Engineer: A phenylalanine in the target's N-terminal loop sits among the helices of a 94-residue minibinder. The target is an Ig-like domain-containing protein from Euteleosteomorpha.

Target sequence: FIFGTETLGRVPPSLTVLAPSSEELQQGKATVMCVANKGFPSDWRLSWKVDGRSSSGEESRSPGALQNDGHYSWSSTLRLPADQWEKVGSVTCEATQGSHTPLSETLMTDQCSQS

Starting binder: SSAKLSEAEFVSRVKEVGKESPEEAEEFVRVLINRAKAKKRQGKSKEHLLKELKVIERNMMKRGREAGMSEEEAKRLVKAVREAYIQFLNNLYN

Structure prediction before any mutation:
Amino acid sequence: FIFGTETLGRVPPSLTVLAPSSEELQQGKATVMCVANKGFPSDWRLSWKVDGRSSSGEESRSPGALQNDGHYSWSSTLRLPADQWEKVGSVTCEATQGSHTPLSETLMTDQCSQS
Amino acid sequence: SSAKLSEAEFVSRVKEVGKESPEEAEEFVRVLINRAKAKKRQGKSKEHLLKELKVIERNMMKRGREAGMSEEEAKRLVKAVREAYIQFLNNLYN
């Protein structure tokens, strides 16, 4: 265990939240994607909040593949019907590791005046 | 020194040093390899990487103490890793 991964550091990933395409929305569906890049060690986890409330939409949680730069990346998707997406004010992707404070990235929708 | 280790030889060497936890040792060495290659692509010198290694060595010594390993045994393992890494860097910076 002198080879434990914390000997090599802790690097929070960079988070990007990608909105559904207008093409997908016209088909009645919304897929929101979170990409976490360049994190270390491999045990970071992604989760979702919709309008500040936890969501059960985490789909593709894989052990991160080791990248050429000695870090890991992950992704997660959240799928909603388009008519539900129309009512959403914000979507947040959270990344957690161990007992450290989470980091997050929030996508705000165009519904600021309706809340 | 001037001795060199190939990437595969470096992996094998570190796995032998960490044979009680070979999966951990393999992850450790593969991360080191990938980071060293990335730093070389960024134009960092061998000396730069050796300075970064000193931080890793201190963290390894701290982990050894926390695990109840004797200071002498931890120093022996860290020295073996340092020597193998230097020989890998000699190969990488050919």

Analyst: That is target F3, surrounded by binder V14, V17, E24, A25, F28 and V81. Every structure and binding outcome here is computed rather than measured.

Engineer: With the starting binder as the incumbent, what does N34Y do?

Analyst: It is predicted to diminish binding. Binder N34, on helix 2, hydrogen-bonds to the backbone of target Q67, and the mutant has no reliable placement. Tyrosine may be too long to reproduce the amide's bond.

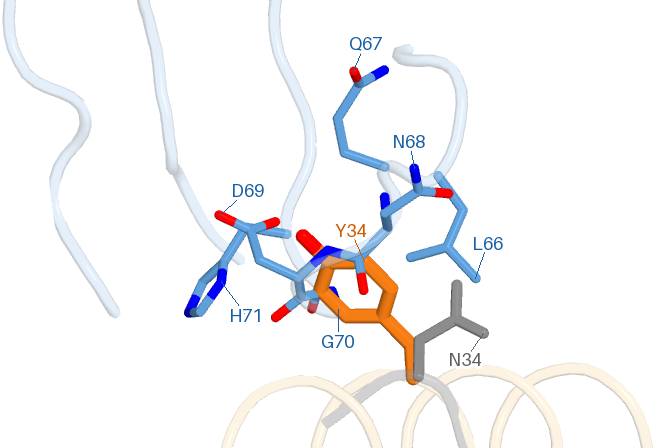
N34Y overlaid on the incumbent's pose, with the old side chain gray, the new one orange and target L66 through H71 blue. Each close-up shows one of several predicted models, with close polar atoms joined by dashes; some don't hold up in repeat predictions, and the text doesn't count them.

Engineer: What about R35V with M60A?

Analyst: A predicted loss. On helix 2, R35 bonds to the target backbone at L8 and G70, while M60 on helix 3 rests against target I2 and T7. Shorter side chains could forfeit either set of contacts, but the pose is uncertain and neither replacement is isolated.

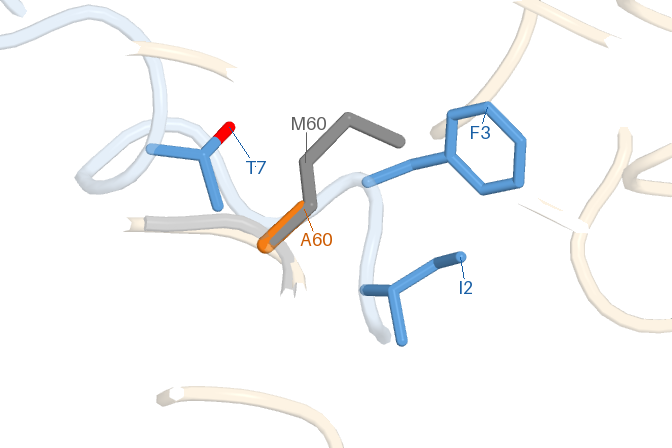
M60A on the incumbent's pose, beside target I2, F3 and T7.

Engineer: And E24L?

Analyst: It is predicted to diminish binding sharply. E24, on helix 2, lies against target F3, and the leucine mutant finds no convincing pose. That contact doesn't explain the loss, since leucine usually suits an aromatic neighbour.

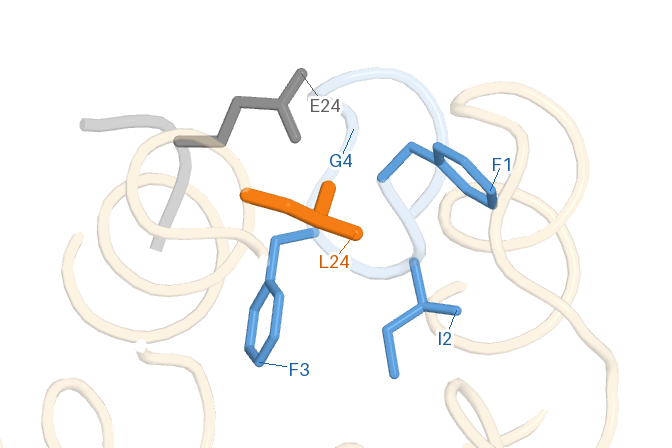
E24L on the incumbent's pose, near target F1 through G4.

Engineer: How does R35F fare?

Analyst: The prediction is a loss. Phenylalanine meets target F40 but cannot supply arginine's hydrogen bonds, which may be the cost. The binder also shifts, with V14, V17 and A25 leaving target F3, and V14, S21 and A25 engaging target F1.

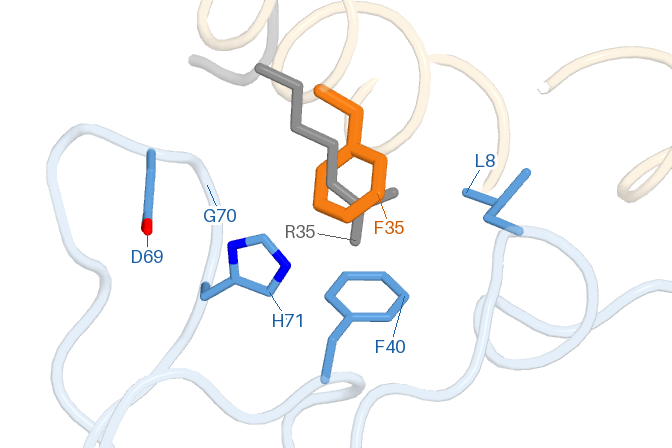
R35F with target L8, F40 and G70.

Engineer: What happens with V14I?

Analyst: Predicted binding is essentially unchanged. Valine on helix 1 sits against target F3, whereas isoleucine only grazes it. Similar hydrophobic, branched chemistry may make the exchange tolerable. The incumbent stays.

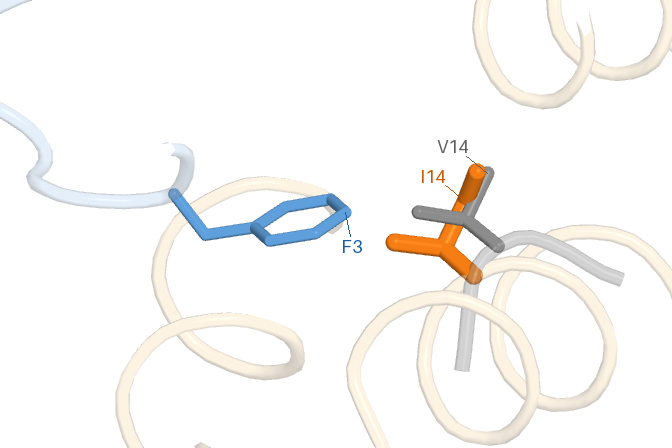
V14I beside target F3.

Engineer: And G18Y together with R63V?

Analyst: The prediction stays about level, so neither is kept. In a binder loop, G18 skims target F3, while Y18 meets F1. On helix 3, R63 has a salt bridge to target E6 and a bond to the F1 backbone; V63 instead lies against I2, F3 and T7. The pose moves, and new packing may offset the lost polar contacts.

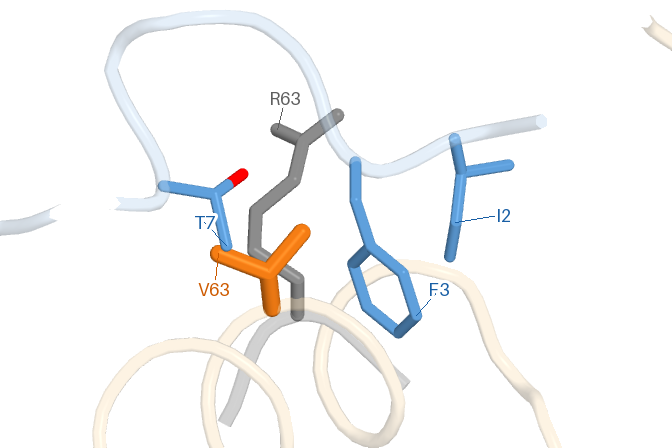
R63V near target I2, F3 and T7, with the old binder overlaid on the new pose.

Engineer: What does E27N do?

Analyst: It brings a large predicted loss. E27, on helix 2, touches target T5 and hydrogen-bonds to Y72, and the mutant cannot be placed reliably. Asparagine is shorter and neutral, so reach or charge probably matters.

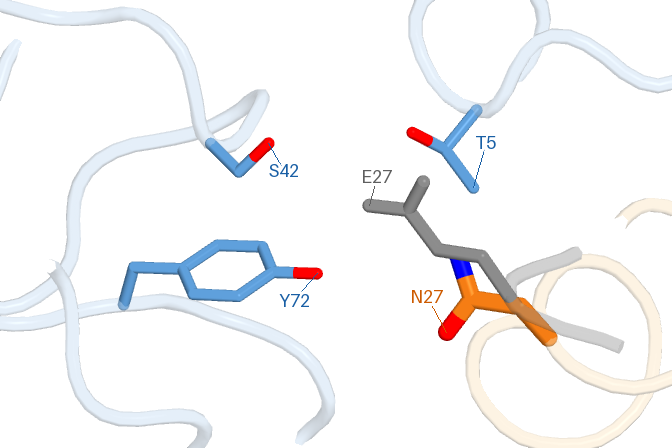
E27N with target T5, S42 and Y72.

Engineer: And L53A?

Analyst: Predicted binding hardly moves, and the incumbent stays. Neither side chain at this helix 3 position consistently touches the target, which may explain the tolerance. Elsewhere, binder M60 picks up target F3 while binder L32 loses target L8.

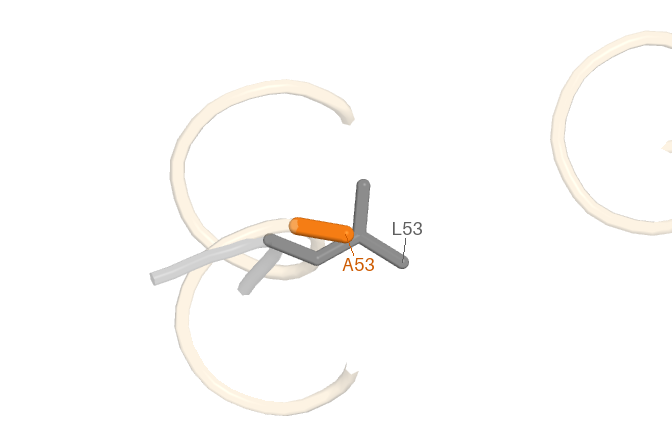
L53A, with no target residue close enough to draw.

Engineer: How about A38L plus R41K?

Analyst: Together they are predicted to diminish binding. On helix 2, A38 sits against target D69 and R41 brushes target N68. Leucine might crowd that polar loop, but the pose is unresolved and lysine could also contribute.

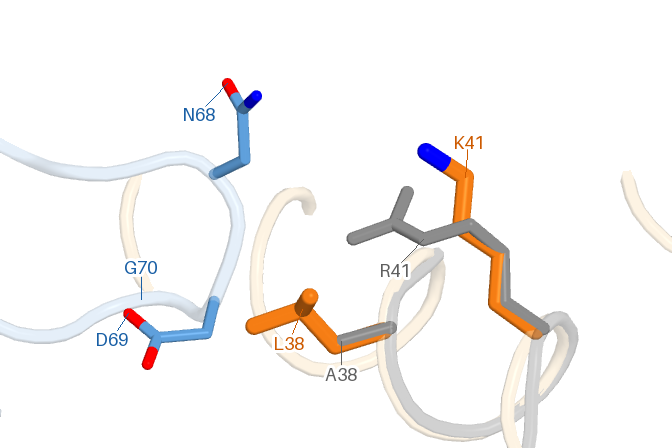
A38L and R41K on the incumbent's pose, by target N68, D69 and G70.

Engineer: What comes of L77Q?

Analyst: A predicted gain, making this mutant the incumbent. Glutamine on helix 4 keeps leucine's contact with target I2, and binder R63 adds one with target G4. A polar tip may suit this spot, though the contacts offer no clear reason.

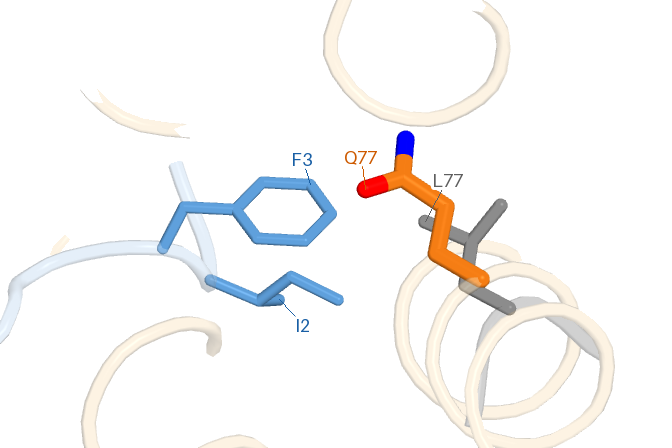
L77Q near target I2 and F3.

Engineer: And R35L with R41A?

Analyst: That pair is predicted to diminish binding. L35 lies against target L8 and F40 without arginine's backbone bonds, and A41 gives up a faint contact with target N68. Binder E27 also loses its bonds to target S42 and Y72. As with R35F, hydrophobic packing seems a poor substitute for hydrogen bonds, although R35L is not isolated.

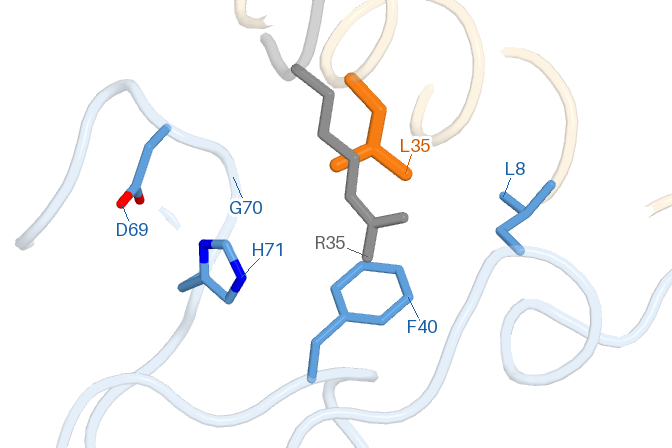
R35L with target L8, F40 and G70.

Engineer: What about E24M and V31H?

Analyst: The predicted loss is large, with no dependable pose. In the incumbent, E24 only skims target F3, while V31 on helix 2 nestles among target L8, F40, L66, G70 and Y72. A larger, polar histidine may fit that mostly hydrophobic pocket badly, but the E24L result makes E24M suspect too.

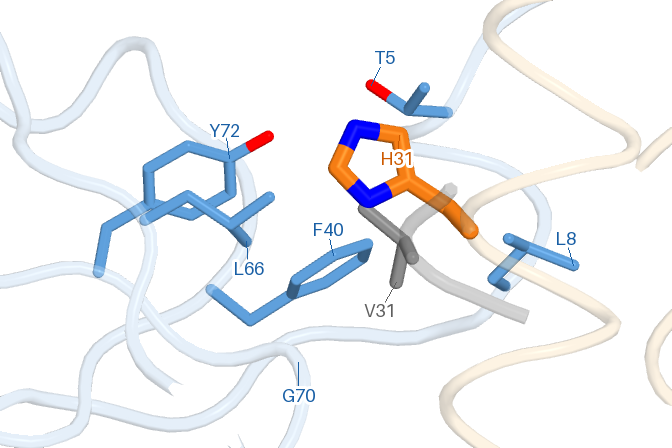
V31H among target L8, F40, L66 and Y72.

Engineer: How do F28N and M69E fare?

Analyst: They give a predicted loss. F28, on helix 2, contacts target F3 and L8; N28 keeps both and hydrogen-bonds to T5 and the F3 backbone. In a binder loop, M69 covers target F1 and I2, whereas E69 scarcely reaches I2. The binder repositions, and the new bonds apparently fail to repay the lost hydrophobic surface.

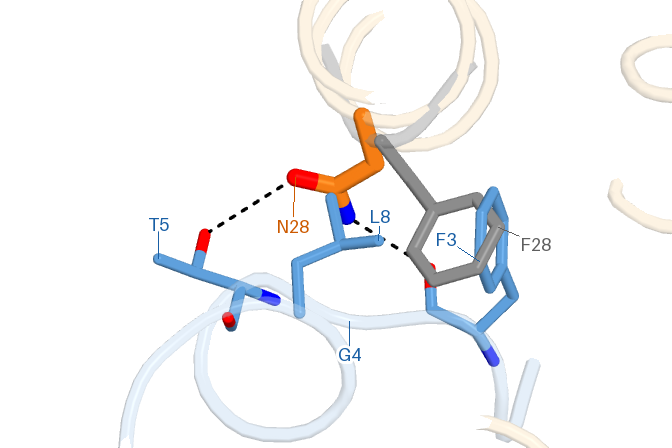
F28N near target F3, T5 and L8, with the old binder overlaid on the new pose.

Engineer: And M60L?

Analyst: It is predicted to diminish binding greatly. The incumbent's M60 fits against target I2, F3 and T7, and the mutant has no trustworthy pose. In these surroundings, branched leucine may not fill the space as flexible methionine does.

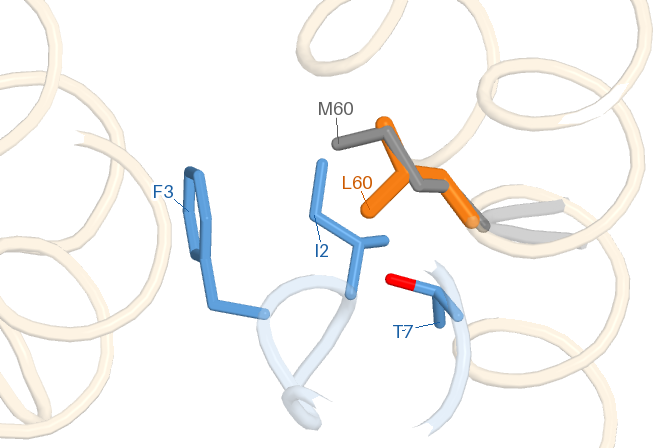
M60L on the incumbent's pose, beside target I2, F3 and T7.

Engineer: What does V14M do?

Analyst: It is predicted to boost binding, and joins L77Q in the incumbent. Methionine retains valine's contact with target F3, perhaps adapting better to the ring. Binder S21 and E24 gain target F1 as binder A67 releases it, and binder F28 gains target T5.

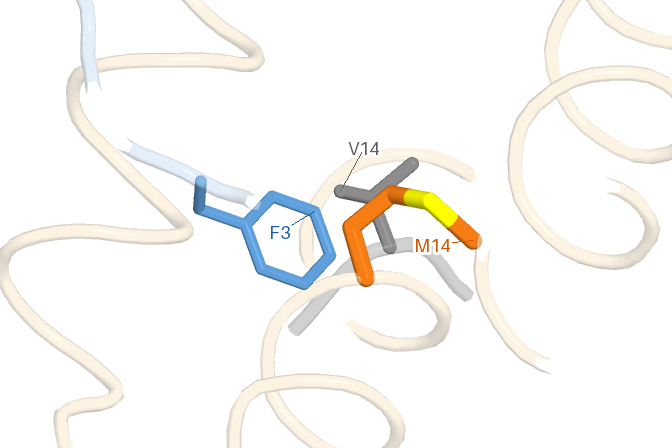
V14M beside target F3.

Engineer: What about M60L combined with V81F?

Analyst: A predicted gain, and both are carried forward. L60 touches target I2, F3 and T7, where this incumbent's M60 reaches only I2 and T7. On helix 4, F81 keeps valine's contact with target F3. Binder E20 gains a bond to the target F1 backbone, while binder Q77 leaves target I2. The larger ring may fill space that leucine leaves, but V81F is never tested alone, and M14 is also new since the earlier M60L.

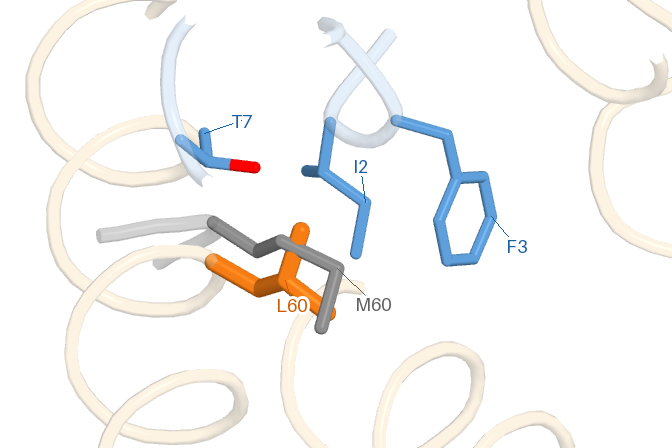
M60L with target I2, F3 and T7.

Engineer: And M14E?

Analyst: A large loss is predicted. M14 lies against target F3, and the glutamate mutant has no credible placement. Valine, isoleucine and methionine are all accommodated here, so burying a charge beside the ring is the likely problem.

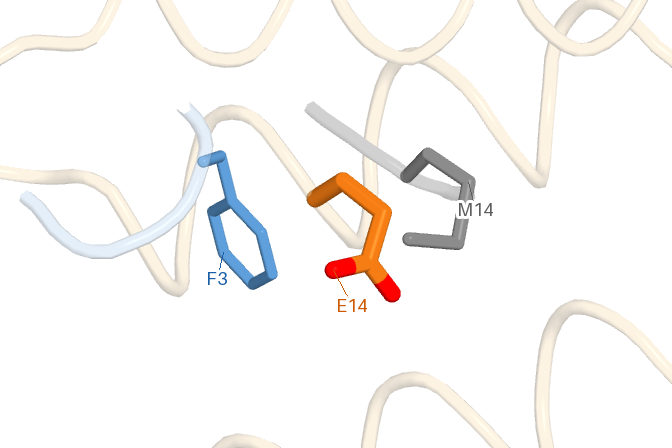
M14E beside target F3.

Engineer: Which design is best overall?

Analyst: The one carrying V14M, M60L, L77Q and V81F, with a large predicted gain over the start: SSAKLSEAEFVSRMKEVGKESPEEAEEFVRVLINRAKAKKRQGKSKEHLLKELKVIERNLMKRGREAGMSEEEAKRQVKAFREAYIQFLNNLYN

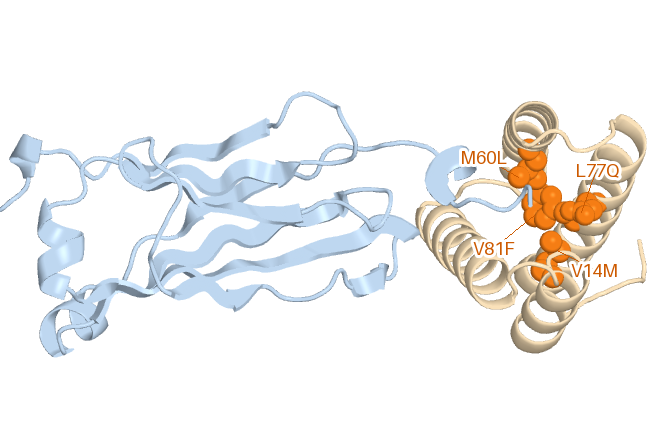
The final complex, with the target pale blue, the binder pale orange and side chains that differ from the start as orange spheres.

Engineer: What does this target want from a binder?

Analyst: The predictions favor hydrophobic side chains around target F3, from binder M14, V17 and F28, with L60 and F81 taken together. Compact binder V31 suits the patch at target L8, F40 and Y72. They also favor polar groups with suitable reach: binder E27 for target S42 and Y72, N34 for the Q67 backbone, and R35 for the L8 and G70 backbones. Binder R63 pairs with target E6, though it can be exchanged alongside G18Y.

The predictions argue against a negative charge at binder position 14, leucine at 24, asparagine at 27, tyrosine at 34 and hydrophobic replacements at 35. Making 28 and 69 polar together is also disfavored, and the value of leucine at 60 appears to depend on its neighbours.